Side-chain replacements in a minibinder against a DUF695 protein

The target is a bacterial protein containing a DUF695 domain. Its site consists of an exposed, largely acidic beta strand, a neighbouring helix and the loops around them.

Target sequence: MAEDKEFRVVIPKEHYKILNFNTDGLPGVAVVNKSLAEFEPKEVFVWHCSVMLQCEKLIENGMPSREEVEILDKFGDFLDDKIKGDNKEKPNGLFLARITWNETRELIWRIFDPEIVNDFLTDLIEREDHTRNFDYRIDEDEDWKLTEWHLKKRE

Starting sequence of the 65-residue minibinder: MVKVRLKLRKRKKGVAIDIVVEDIDKGKKAYRSFHVKNKEEALKAALDWLRDDKGLTDVPIEIEE

A model of the two together, with the target as the first chain:
């Protein structure tokens, strides 16, 4: 058989860090899984997927209301479940970050098979079976360069 | 050689546009989908994104509906 093609991936225990920031005079919050800073093998997850959710129920500073957070969390959990798939030992994605700012919530994953994710997301758009409107992009990022801001050490 | 495929999807409100960019020489791919108000805006937004984000102009584009 072909060697190394079914390598088992050890998924690290999640360690989230919350980062408060201010951009263009508006507050934002990023929740980042810092466990991915030392994840190996990086070559398994070379695709970077960003899903930008449109928040609807807002408070004055552009952040979602408590009601909206519950809706966004539920939709985000649904996306996460589908993107990662049914096999917990060989997930299709690793959740990297959630960034809420200025009427949006961005969800970011590192992805193994981008066609699975693209097919799933385009199907949701086609069926209009999504709790909130969203845009997305998926880019190849072999060196994990797109993760650097999120995963850099902060003193 | 770079290939670009666009798929336009009419929605109840507006148009969704799916974009797949494939750079065969570099072995790279990118996927994007977003919503705009109408077909004319969809094509303009796609061309703007290709130019501004991917640095691509004057590339062959296939369009599907």
């Amino acid at each position: 058989m072909a060697e190394d093609k079914e390598f088992r991936v050890v998924i690290p225990k999640e360690h989230y860090k919350i980062l408060n920031f201010n951009t263009d005079g508006l507050p934002g919050v990023a929740v980042v899984n810092k466990s991915l800073a030392e994840f190996e093998p990086k070559e398994v997850f070379v695709w970077h997927c960003s899903v930008m959710l449109q928040c609807e129920k807002l408070i004055e500073n552009g952040m979602p209301s408590r009601e909206e957070v519950e809706i966004l969390d539920k939709f985000g959990d649904f996306l996460d479940d589908k993107i990662k798939g049914d096999n917990k030992e060989k997930p299709n994605g690793l959740f990297l970050a959630r960034i809420t700012w200025n009427e949006t919530r961005e969800l970011i994953w590192r992805i193994f098979d981008p066609e699975i994710v693209n097919d799933f997301l385009t199907d949701l758009i086609e069926r209009e079976d999504h709790t909130r409107n969203f845009d997305y992009r998926i880019d190849e990022d072999e060196d994990w360069k797109l993760t650097e801001w999120h995963l850099k050490k902060r003193e | 050689m770079v290939k670009v495929r666009l798929k336009l999807r009419k929605r109840k409100k507006g148009v969704a546009i799916d974009i797949v960019v494939e750079d065969i020489d570099k072995g790279k791919k990118a996927y994007r989908s977003f919503h705009v108000k109408n077909k004319e805006e969809a094509l303009k937004a796609a061309l703007d994104w290709l130019r501004d984000d991917k640095g691509l102009t004057d590339v062959p584009i296939e369009i599907e509906e």

All structures and binding outcomes here are computational predictions, and none has been measured. In the starting model, the binder's third strand pairs with the target's backbone at Y136 and I138. Each mutant is made from, and compared with, the parent sequence, meaning the best design up to that point.

1. K29Y+H35M changes both ends of the pairing strand. Binder K29 lies against target W47 and forms a salt bridge with E115, while binder H35 touches target I125 and hydrogen-bonds to D135. The predicted effect is strongly negative. No reliable bound arrangement emerges, so the new contacts are unknown. Losing either polar side chain could be responsible.

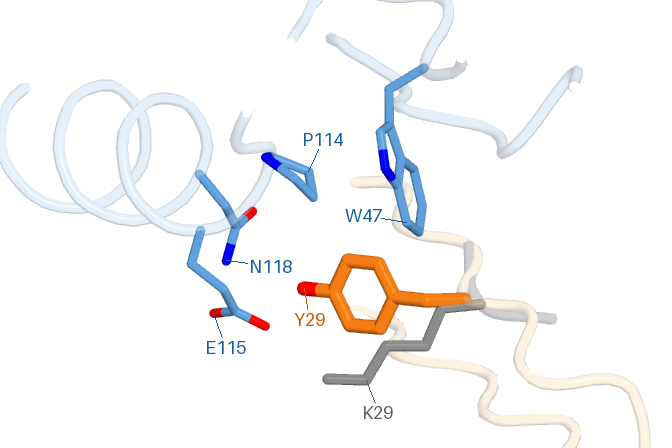
K29Y laid onto the earlier design's pose near target W47, P114, E115 and N118, with the old side chain gray, the new one orange and target residues blue. Throughout, dashed lines are the polar contacts of just the one model drawn; a bond that most other predictions lack is treated as absent in the text.

2. R11M+Y31F alters a binder loop and the third strand. R11 forms a salt bridge with target E128 and hydrogen-bonds to the backbone of I125. Y31 nestles among target W47, P114, N118 and I138 and hydrogen-bonds to E115. Predicted affinity falls, and the binder can no longer be placed with confidence. Both replacements remove hydrogen-bonding groups, a plausible cost that cannot be assigned to either alone.

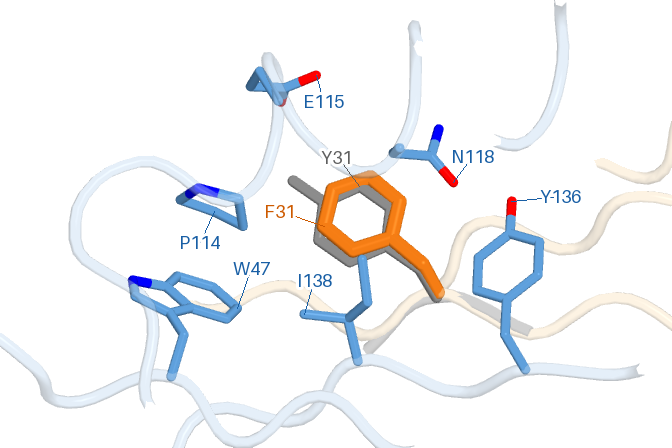
Y31F among target W47, P114, E115, N118, Y136 and I138.

3. K54L puts leucine in the binder's helix, where lysine pairs with target D139 but also sits near the positive R137. This is predicted to destabilize the complex greatly, leaving its geometry uncertain. The attraction to D139 probably matters more than any relief from repulsion by R137.

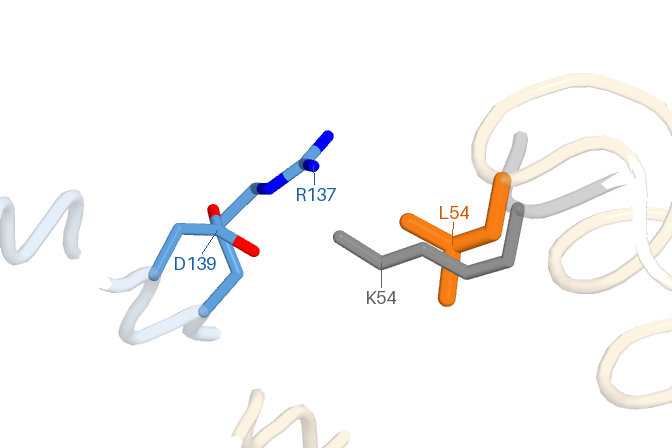
K54L beside target R137 and D139.

4. K28R exchanges one positive side chain for another in the third strand, where the lysine only grazes target E140. Predicted affinity is essentially unchanged, and the starting design remains the parent sequence. Arginine makes the same marginal contact with the same charge, which likely explains the result.

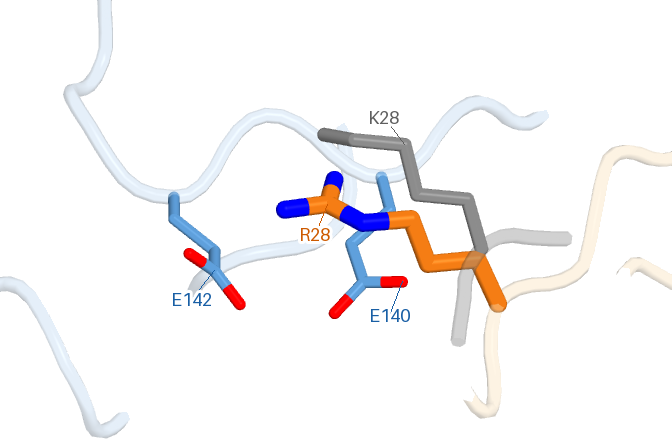
K28R near target E140 and E142.

5. W49Y places a smaller aromatic residue in the binder's helix, at a position that hardly reaches target R137. The predicted effect is positive, and W49Y is carried forward. Tyrosine only brushes target R137 and D139, so its own contacts do not explain the gain. Elsewhere, binder R32 gains a hydrogen bond to the backbone of target Y136, and binder K12 loses its backbone bond to target E128, suggesting a small shift in seating.

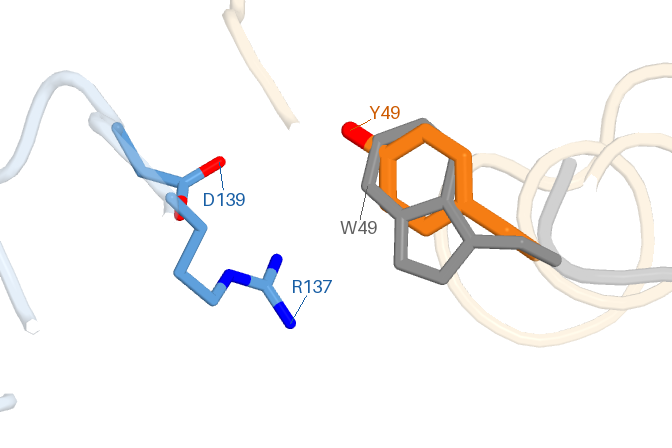
W49Y near target R137 and D139.

6. R9Y+K28R involves the first and third strands. Binder R9 forms a salt bridge with target E126, while binder K28 is at the fringe of target E140 and E142. The pair is predicted to stabilize the complex, and both replacements enter the parent sequence. Y9 rests against T122, I125 and E126 of the target helix, and R28 forms salt bridges with E140 and E142. Binder K12 regains its bond to target E128, and binder D18 gains one to target T122. Since K28R alone was neutral earlier, the ring's broad contact with the helix is the likelier cause, though this mutant does not isolate it.

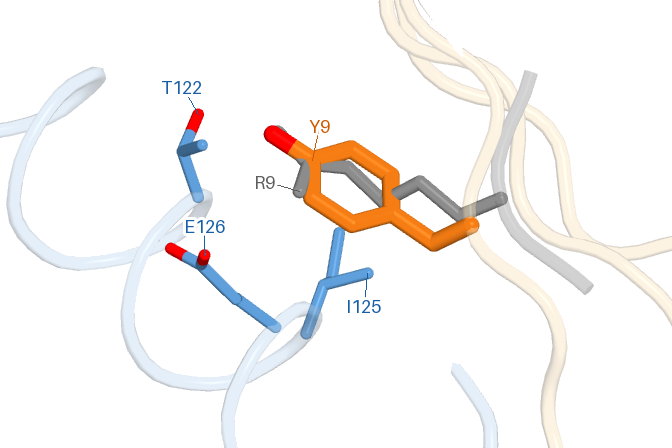
R9Y with target T122, I125 and E126.

7. S33M lengthens a third-strand residue that touches target Y136 and pairs with its backbone. The predicted effect is neutral, so serine stays. Methionine preserves the pairing and reaches target I125, while binder D18 switches its hydrogen bond from target T122 to Y136. The extra nonpolar contact seems to bring no net benefit.

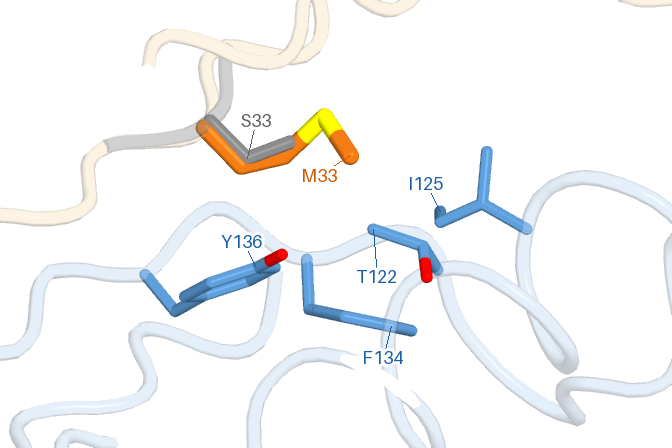
S33M among target T122, I125, F134 and Y136.

8. A30V adds a branched side chain in the third strand, where alanine has only glancing contact with target I138 and D139. Predicted affinity falls. Valine makes little contact itself, and its neighbour Y31 loses its hold on target W47 and E115, including the hydrogen bond. Although valine generally suits beta strands, its bulk here may nudge the tyrosine out of place.

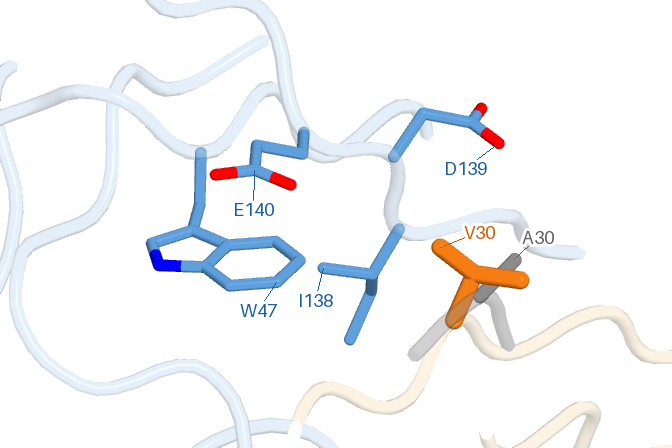
A30V near target W47, I138, D139 and E140.

9. K29Y now appears alone, replacing the binder lysine that forms a salt bridge with target E115. Predicted affinity falls sharply, and the model yields no trustworthy placement of the binder. A neutral ring apparently cannot stand in for this charge pair. This replacement could account for the first mutant's result, though the effect of H35M remains unknown.

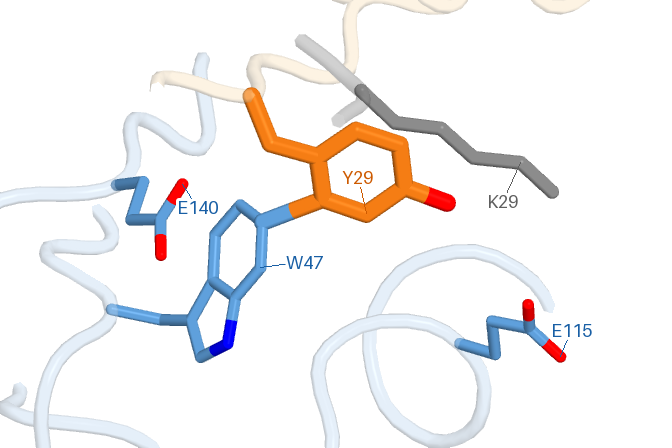
K29Y with target W47, E115 and E140.

10. R11Q shortens and neutralizes a binder loop residue. In the current parent sequence, the arginine hydrogen-bonds to the backbones of target I125 and E126 and touches E128 without a salt bridge. Predicted affinity rises, and R11Q is kept. Glutamine retains the I125 bond and the E128 contact and adds a hydrogen bond to target H130. Well-placed polar groups may matter more here than a positive charge.

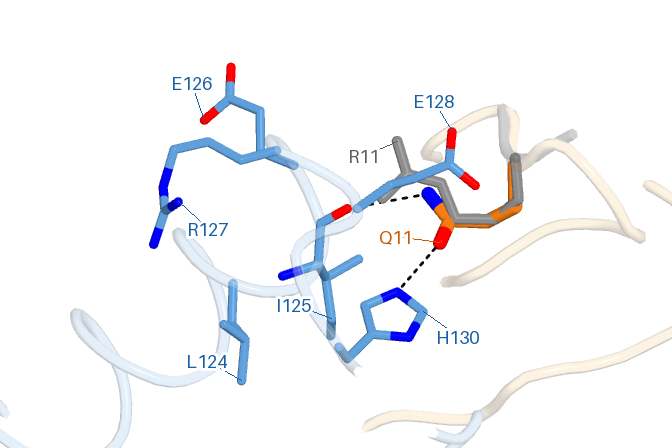
R11Q beside target I125, E126, E128 and H130.

11. F34N swaps a ring for a small amide at a third-strand position that scarcely meets target D135. The predicted stability of the complex stays about level, and the replacement is not adopted. Asparagine hydrogen-bonds to D135, but binder R32 loses its bond to the backbone of target Y136. The gain and loss may cancel.

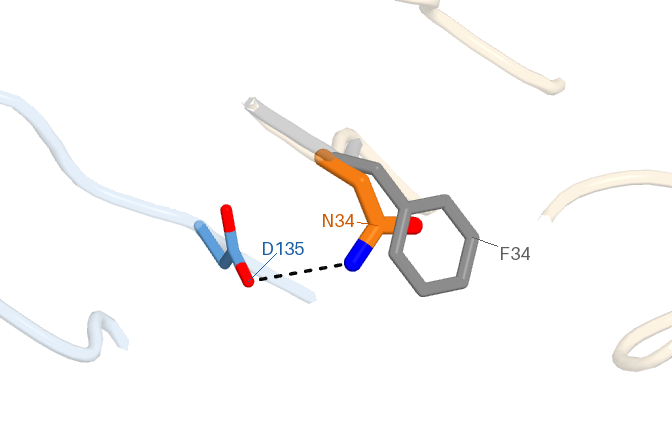
F34N next to target D135.

12. D53Y replaces the aspartate in the binder's helix that forms a salt bridge with target R137. It is predicted to destabilize the complex. Tyrosine still hydrogen-bonds to R137, and binder R32 and K54 are no longer close to that like charge, but binder Y31 loses contact with target W47. A negative charge is probably useful amid so many positive side chains.

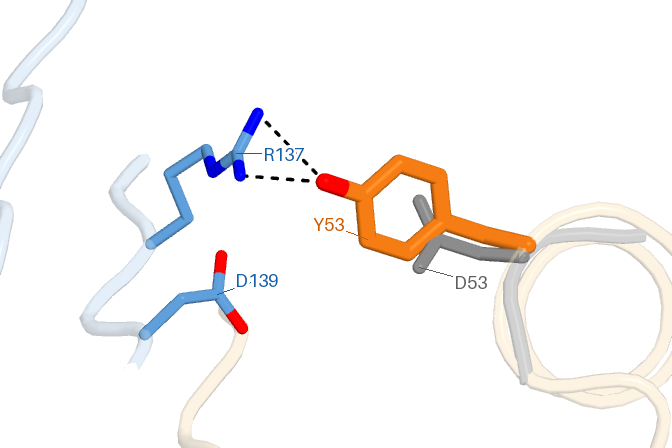
D53Y with target R137 and D139.

13. S33H+H35R enlarges two third-strand residues. Binder S33 pairs with target Y136, while binder H35 hydrogen-bonds to target N133 and, through its backbone, to D135. The predicted effect is large and negative. The backbone bonds survive and H33 reaches target I125, but the N133 bond disappears. Binder Y9 also loses contact with I125, and binder Q11 and D18 lose their bonds to target H130 and T122. Crowding near the target helix is possible, but neither replacement can be singled out.

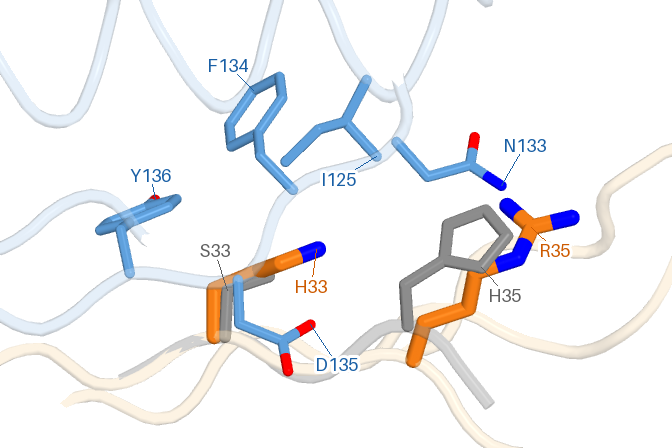
S33H+H35R along target I125, N133, F134, D135 and Y136.

14. D18A trims a residue in the binder's second strand that hydrogen-bonds to target T122. The replacement is predicted to stabilize the complex and joins the parent sequence. Alanine only skims target T122 and Y136. Binder S33 gains a hydrogen bond to the backbone of Y136, while binder H35 loses its bond to target N133. One likely explanation is that stripping water from a charged aspartate costs more than its hydrogen bond repays.

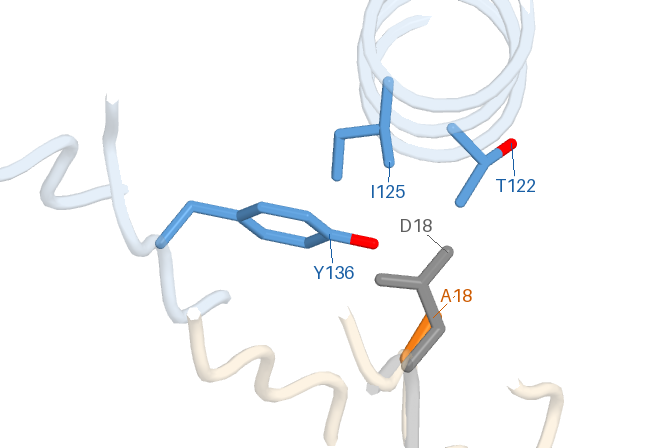
D18A near target T122, I125 and Y136.

15. Y31I substitutes a branched aliphatic side chain for the binder tyrosine that contacts target W47, P114, E115, N118 and I138. Predicted affinity falls steeply. Isoleucine keeps the backbone pairing with I138 and touches target N118 and Y136, but loses W47, P114 and the bond to E115. Hydrophobicity alone seems insufficient in a hollow that suits tyrosine's reach and polar tip.

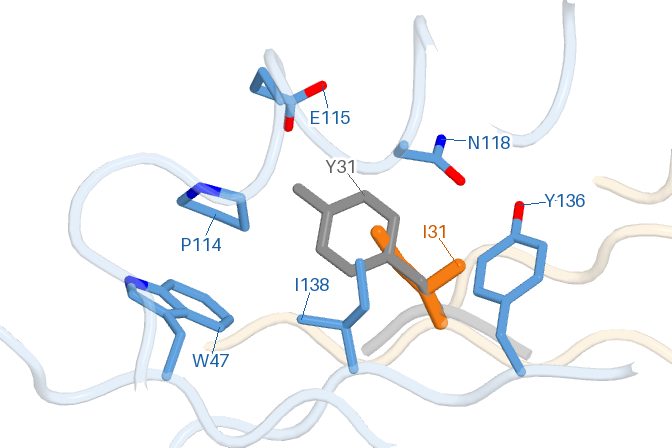
Y31I among target W47, P114, E115, N118, Y136 and I138.

16. H35Y changes the ring of a binder residue that leans on target N133 and bonds through its backbone to D135. There is no appreciable predicted effect, and histidine is retained. Tyrosine reproduces both contacts, presumably because neither depends on chemistry unique to histidine.

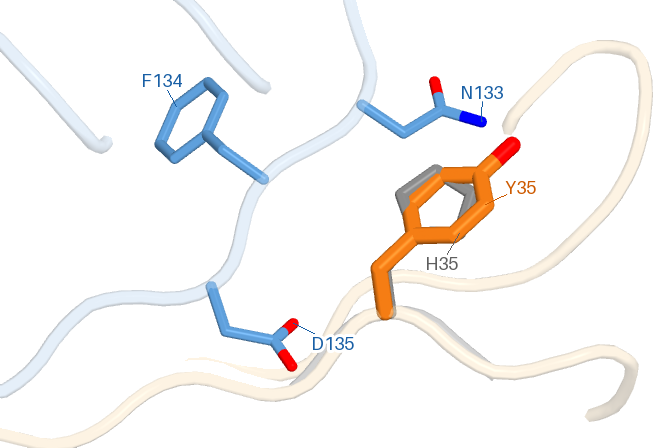
H35Y beside target N133, F134 and D135.

17. R28K restores the original lysine where the binder's arginine touches target E140 and forms a salt bridge with it. Predicted affinity holds steady, so the parent sequence keeps arginine. Lysine pairs with both target E140 and E142. Either positive residue appears to serve, which strengthens the inference that R9Y drives the gain in the sixth mutant.

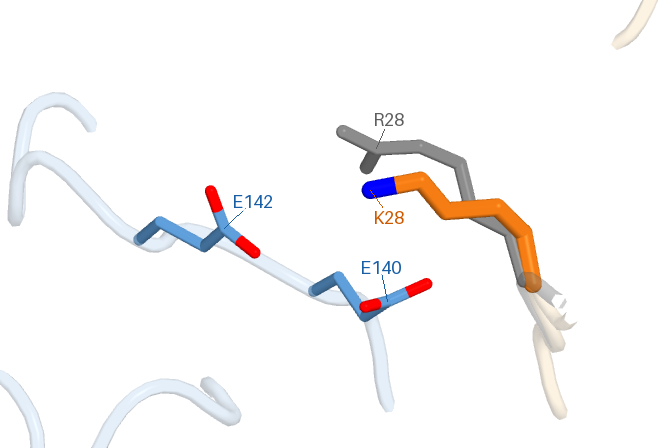
R28K with target E140 and E142.

The best design overall is mutant 14, which carries R9Y+R11Q+D18A+K28R+W49Y. Its interface is modelled with confidence, and its predicted affinity is far above that of the starting design.

Final sequence: MVKVRLKLYKQKKGVAIAIVVEDIDKGRKAYRSFHVKNKEEALKAALDYLRDDKGLTDVPIEIEE

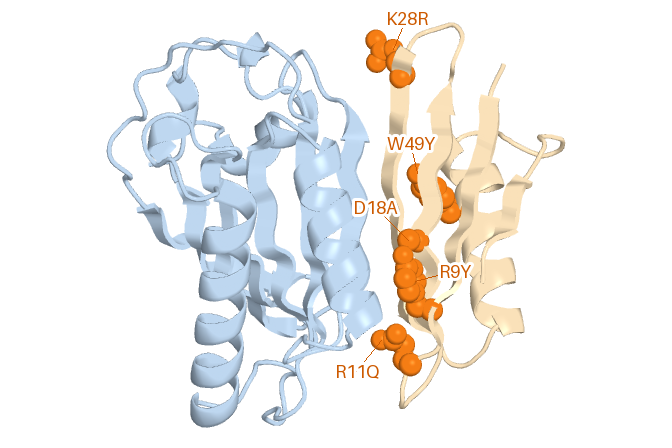
The whole final complex, with the target pale blue, the binder pale orange and the side chains that differ from the start as orange spheres.

Against this target, the predictions favor a binder strand whose backbone at positions 31, 33 and 35 bonds to target I138, Y136 and D135. Tyrosine at binder position 31 fills the hollow by target W47 and E115. Complementary charges surround it: binder K29 meets target E115, binder D53 meets target R137, and binder K54 meets target D139. Either lysine or arginine suits binder position 28, opposite target E140.

Toward the target helix and its following loop, the favored binder has an aromatic ring at position 9, a neutral hydrogen-bonding side chain at 11 and a small uncharged one at 18. Tyrosine is preferred to tryptophan at 49, for reasons its contacts leave open. Methionine at 33, asparagine at 34 and tyrosine at 35 are each tolerated without predicted gain. The predictions argue against neutralizing binder positions 29, 53 or 54, trading the ring at 31 for isoleucine, enlarging alanine 30 to valine, or combining histidine at 33 with arginine at 35.